# Fitting a nanobody to a UspA domain-containing protein

## The starting design

The starting design is a nanobody that sits against strands, helices and loops of its target, a UspA domain-containing protein from Lactobacillaceae.

Target sequence: MTKVEPLIFKRILLTIDADDPQANEKALSYAVTQAKEFGAELGICSVLEGDDINIYDSLTPKKLDEKRAALNAVIFKYVDAAKDFGIENVSAIASEGGDIDNQILDDIIPDFKPDLLVCGADKDGEHHFYSISIKLAKRAKISVIVVR

Starting binder: EVQLVESGGGVVQPGGSLRLSCAASGFKLGSHPVYWYRQAAGIERELIAAIFSDGSTAYVDSVKGRFTISRDNSENTMYLQMNSLRAEDTGLYYCARFFLNLNPDDRDEPGFLSWGQGTLVTVSS

Every structure and binding effect here is computed, not measured. Numbering is sequential along each chain rather than by an antibody scheme, and all substitutions are in the binder.

In CDR3, binder Leu100 and Leu102 form backbone hydrogen bonds with target strand residues Ala94 and Ala92, while binder Phe98 lies against target Arg68 and Ala94 through Glu96. CDR2 and nearby framework residues surround the target loop carrying Leu59. Binder Tyr35, in CDR1, hydrogen-bonds to target Glu96.

## The target strand and its surroundings

Q: How does p.Leu100Gly affect the thermodynamic favourability of binding?

A: It is predicted to go up, and this mutant becomes the best design so far. Glycine gives up leucine's packing against target Ser95, Asp107 and Asp111 but keeps the backbone bond to target Ala94. CDR2 gains contacts with target Asn54 and Asp57. Removing a greasy side chain from acidic surroundings may let the binder settle more comfortably.

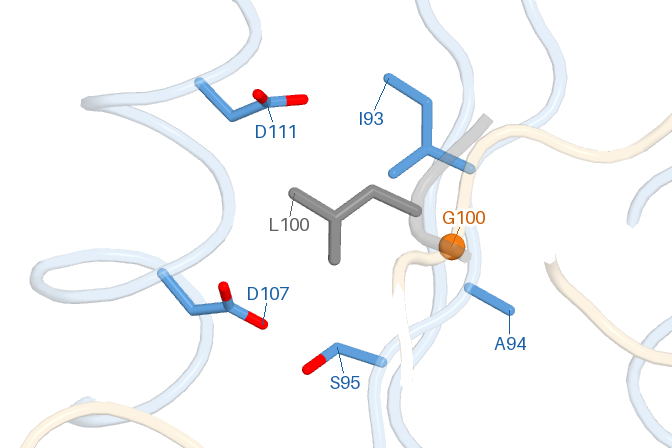
The p.Leu100Gly site, with the old side chain gray, the new residue orange, and target Ile93, Ala94, Ser95, Asp107 and Asp111 blue. In every panel, a dashed line is a polar contact in that particular model; a bond that most other predictions lack is treated as absent in the text.

Q: In which direction does p.Pro33Asn/p.Ala58Gly/p.Pro104Ala shift affinity for the target?

A: Upward; predicted affinity rises, and all three substitutions are carried forward. Binder Asn33 keeps proline's packing against target Glu96 and adds a hydrogen bond, a natural pairing of amide and carboxylate. Binder Gly58 sheds most of alanine's contact with the target loop, while position 104 still only grazes target Phe76. Binder Phe98 gains a backbone bond to target Glu96, and binder Ser53 switches its hydrogen bond from target Gln103 to Gly98. No single substitution can be credited.

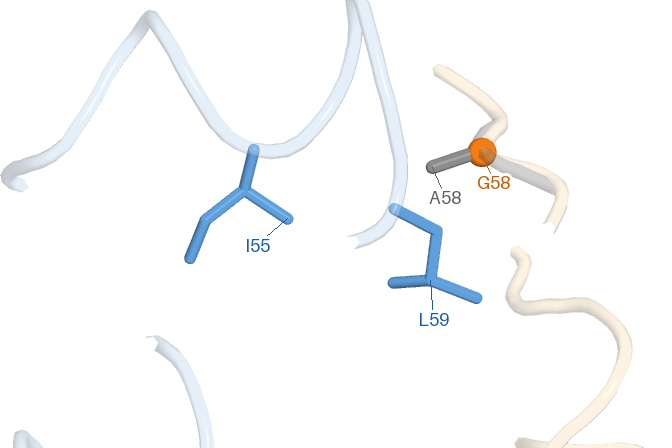
The p.Ala58Gly site beside target Ile55 and Leu59, with the old binder laid onto the new pose.

Q: Where does the p.Phe98Tyr mutant land relative to the best design so far?

A: About on par in predicted binding, so phenylalanine stays. Tyrosine preserves the packing against target Arg68, Ala94 and Glu96 and adds a hydrogen bond to target Asn72. That bond may only repay the cost of taking the hydroxyl out of water.

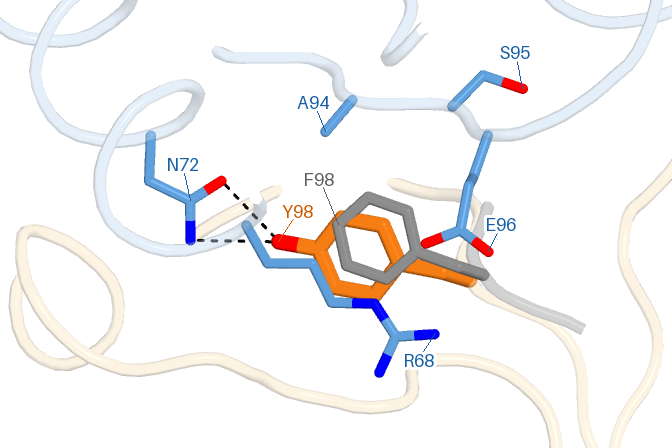
The p.Phe98Tyr site among target Arg68, Asn72, Ala94, Ser95 and Glu96.

Q: If p.Tyr35Phe were the only difference from the best design so far, would binding remain the same?

A: Yes, it is expected to stay about the same, and tyrosine is retained. Binder Tyr35 rests against target Leu64 and hydrogen-bonds to target Arg68 and Glu96, whereas phenylalanine merely brushes them. The hydroxyl's bonds apparently bring little net benefit.

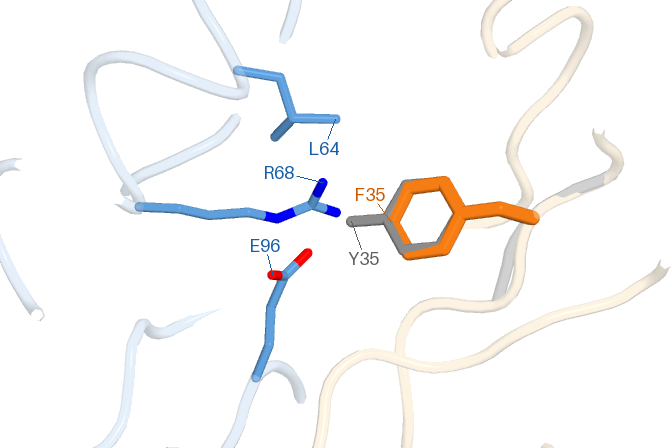
The p.Tyr35Phe site with target Leu64, Arg68 and Glu96.

Q: What does p.Gly111Arg do to the favourability of binding?

A: It is essentially unaffected in the prediction, so glycine stays. Binder Gly111 lightly touches target Asn72, and arginine finds no lasting partner. The binder gains contacts with target Asn54 and Leu71, while its Leu102 loses packing against target Asn72, Phe76 and Ala92. These shifts may cancel.

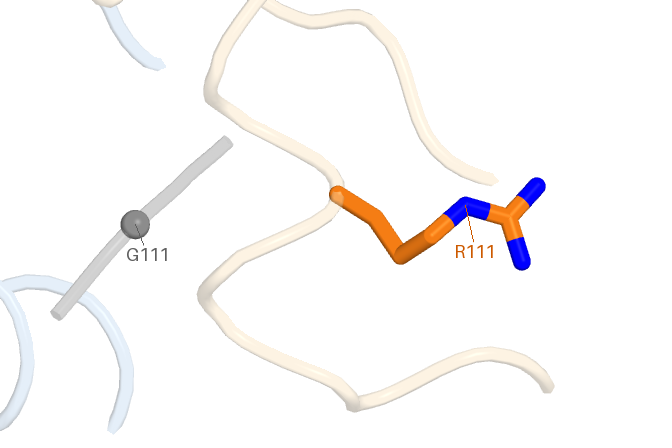
The p.Gly111Arg site, with the old binder laid onto the new pose and no target residue close enough to draw.

Q: Which way does p.Phe98Asp move affinity?

A: Sharply downward in the prediction, and the mutant is dropped. Binder Phe98 had lain against target Arg68, Ala94 and Glu96; with aspartate, the complex cannot be modelled reliably. Losing the broad ring and bringing negative charge near target Glu96 are plausible causes, consistent with tyrosine being tolerated.

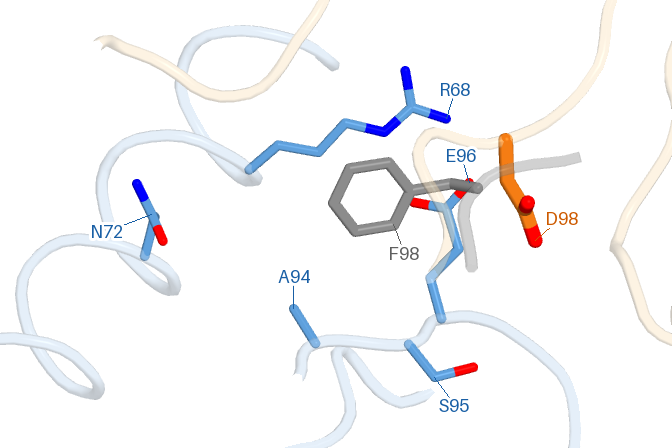
The p.Phe98Asp site with target Arg68, Asn72, Ala94, Ser95 and Glu96.

## CDR2 and the target loop

Q: How does p.Asp54Trp/p.Asn103Phe/p.Ala104Lys place against the best design so far?

A: Below it in predicted binding, so none of these is kept. Binder Trp54 reaches target Gly50, where aspartate had no stable contact, and positions 103 and 104 still only skim target Phe76. Binder Phe112 replaces Leu102 in packing against target Ala94. These contacts do not explain the decline or single out a culprit.

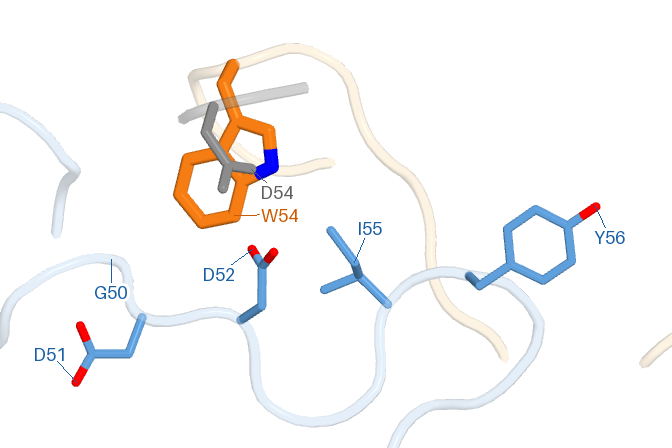
The p.Asp54Trp site near target Gly50, Asp51, Asp52, Ile55 and Tyr56.

Q: With p.Ala50Lys as the only change, would binding remain the same?

A: No, it is predicted to decrease greatly, and alanine stays. Both side chains touch target Leu59, but with lysine, binder Tyr59 loses its backbone bond to that residue. Binder Val60 also leaves target Pro61, and binder Lys64 loses its hydrogen bond to target Ser58. A long, charged side chain probably pries apart a snug hydrophobic contact.

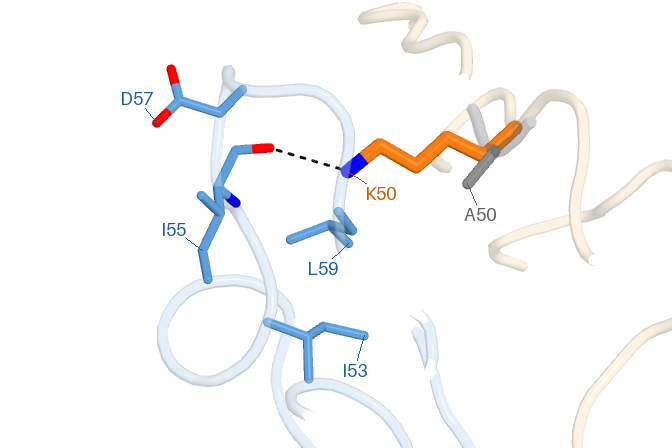
The p.Ala50Lys site with target Ile53, Ile55, Asp57 and Leu59.

Q: How does the favourability of binding respond to p.Ser56Phe?

A: It is computed to be about unchanged, so serine remains. Binder Ser56 rests against target Tyr56. Phenylalanine might seem a good stacking partner for that ring, yet it makes no persistent target contact. Elsewhere, binder His32 gains a hydrogen bond to target Gln103.

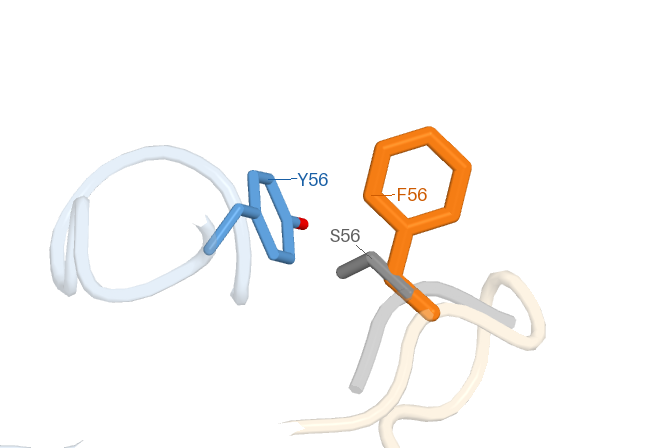
The p.Ser56Phe site beside target Tyr56.

Q: In which direction does p.Ser56Met shift affinity?

A: Neither; predicted affinity holds roughly steady, and serine again remains. Methionine trades the contact with target Tyr56 for a glancing one with target Ile55, and binder Asp61 gains a hydrogen bond to target Ser58. Together with the phenylalanine mutant, this suggests that binder position 56 contributes little.

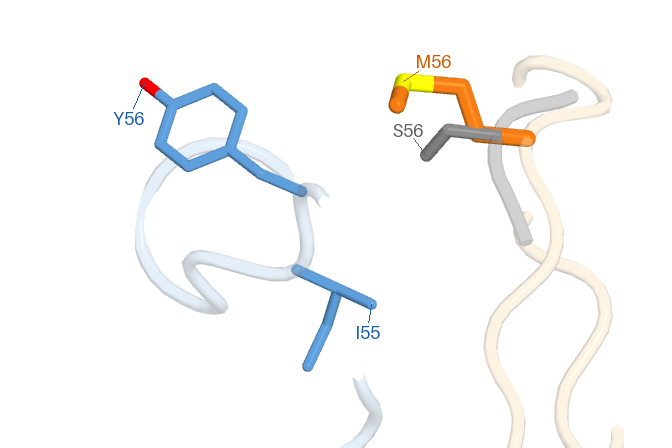
The p.Ser56Met site with target Ile55 and Tyr56.

Q: Where does p.Tyr59Leu land relative to the best design so far?

A: Roughly level in predicted binding, and it is not adopted. Binder Tyr59 shares a backbone hydrogen bond with target Leu59, whereas its replacement makes only faint contact there. That bond alone seems dispensable, so the cost of lysine at binder position 50 probably reflects wider disruption.

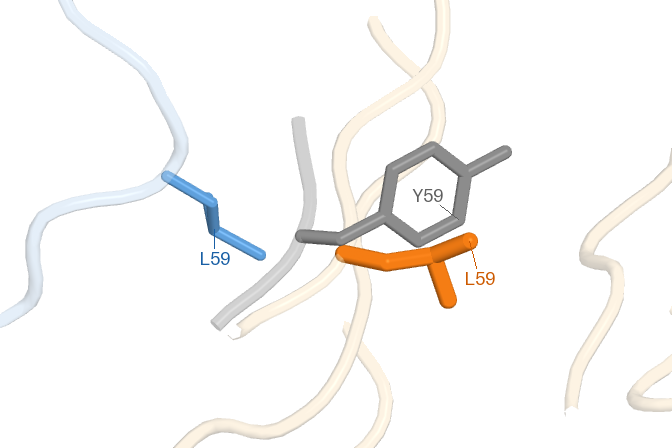
The binder's p.Tyr59Leu site beside target Leu59.

Q: If p.Ala50Arg were the sole difference, would binding stay the same?

A: No, it is expected to decrease, so alanine is kept. Arginine lies against target Ile55 as well as Leu59, but the binder loses the same contacts with target Ser58, Leu59 and Pro61 as it does with lysine. The shared pattern suggests poor tolerance of long, positive side chains, without separating size from charge.

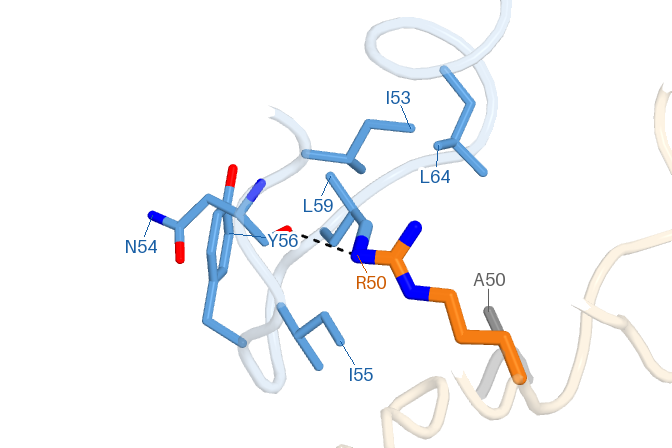
The p.Ala50Arg site among target Ile53, Asn54, Ile55, Tyr56, Leu59 and Leu64.

## CDR1 and the CDR3 loop

Q: How is the favourability of binding affected by p.Asn33Arg/p.Phe99Asn/p.Glu109Tyr?

A: It is predicted to fall steeply, and the mutant is discarded. No dependable bound arrangement emerges. Beforehand, binder Asn33 hydrogen-bonds to target Glu96, binder Phe99 nestles against target Ser95, Asp107, Ile108 and Asp111, and binder Glu109 grazes target Asn72. Crowding by arginine or loss of the phenylalanine ring could be responsible, but their effects cannot be separated.

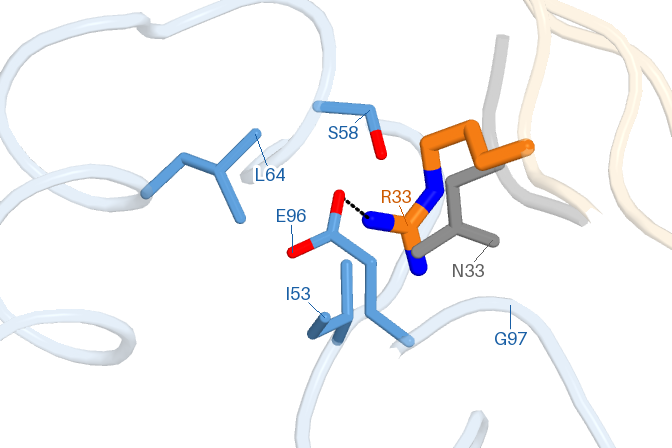
The p.Asn33Arg site with target Ile53, Ser58, Leu64, Glu96 and Gly97.

Q: Which way does p.Pro110Asn shift affinity?

A: Upward; affinity is predicted to rise, and the substitution is carried forward. Proline lies against target Asp65, whereas asparagine has no steady partner. Binder Phe52 and Thr57 gain contacts with target Asn54, and binder Phe98 reaches target Leu71, while binder Leu102 loses packing against target Asn72, Ala92 and Ala94. Removing a rigid proline may let CDR3 relax. However, p.Gly111Arg brings similar shifts without benefit, so contacts alone do not explain the gain.

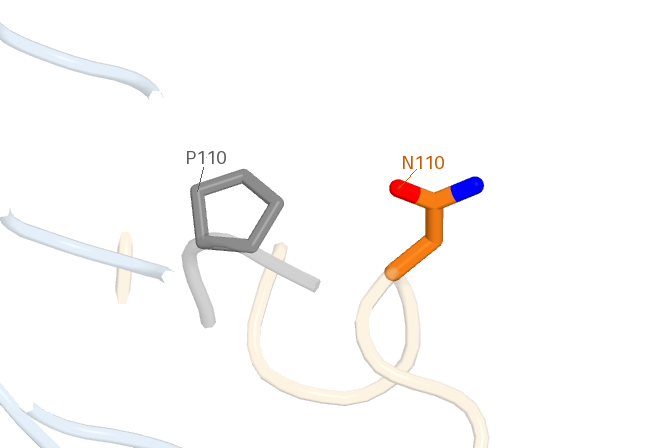
The p.Pro110Asn site, with the old binder laid onto the new pose and no target residue near enough to show.

Q: Where does p.Glu109Arg stand against the best design so far?

A: On par in predicted binding, so glutamate stays. Its light touch on target Asn72 disappears, and arginine forms no lasting contact. Reversing the charge probably matters little at the fringe of the interface.

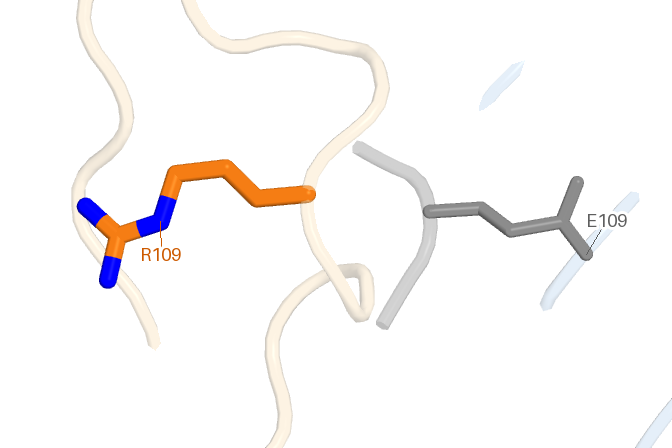
The p.Glu109Arg site, with the old binder laid onto the new pose and no target residue within drawing range.

## The whole interface

The best design overall carries p.Pro33Asn/p.Ala58Gly/p.Leu100Gly/p.Pro104Ala/p.Pro110Asn. It is predicted to bind far better than the starting design, with a confidently modelled interface.

Final binder: EVQLVESGGGVVQPGGSLRLSCAASGFKLGSHNVYWYRQAAGIERELIAAIFSDGSTGYVDSVKGRFTISRDNSENTMYLQMNSLRAEDTGLYYCARFFGNLNADDRDENGFLSWGQGTLVTVSS

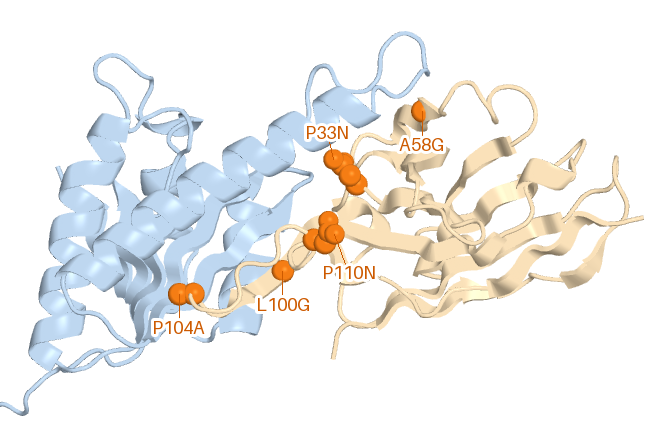
The final complex, with the target pale blue, the binder pale orange and side chains that differ from the start as orange spheres.

Along the target strand, the predictions favor an aromatic ring at binder position 98 and backbone pairing from binder positions 98, 100 and 102 to target Glu96, Ala94 and Ala92. Glycine is preferred to leucine at 100, and asparagine to proline at 110. The favored design also sets binder Phe99 against target Ile108 and binder Asn33 against target Glu96, although neither is tested alone.

At the target loop, the predictions favor a small residue at binder position 50, where alanine joins binder Leu47 and Phe52 around target Leu59. The substitutions tried singly at binder positions 35, 56, 59, 109 and 111 make little predicted difference. The clearest things to avoid are aspartate in place of the ring at 98, and lysine or arginine at 50.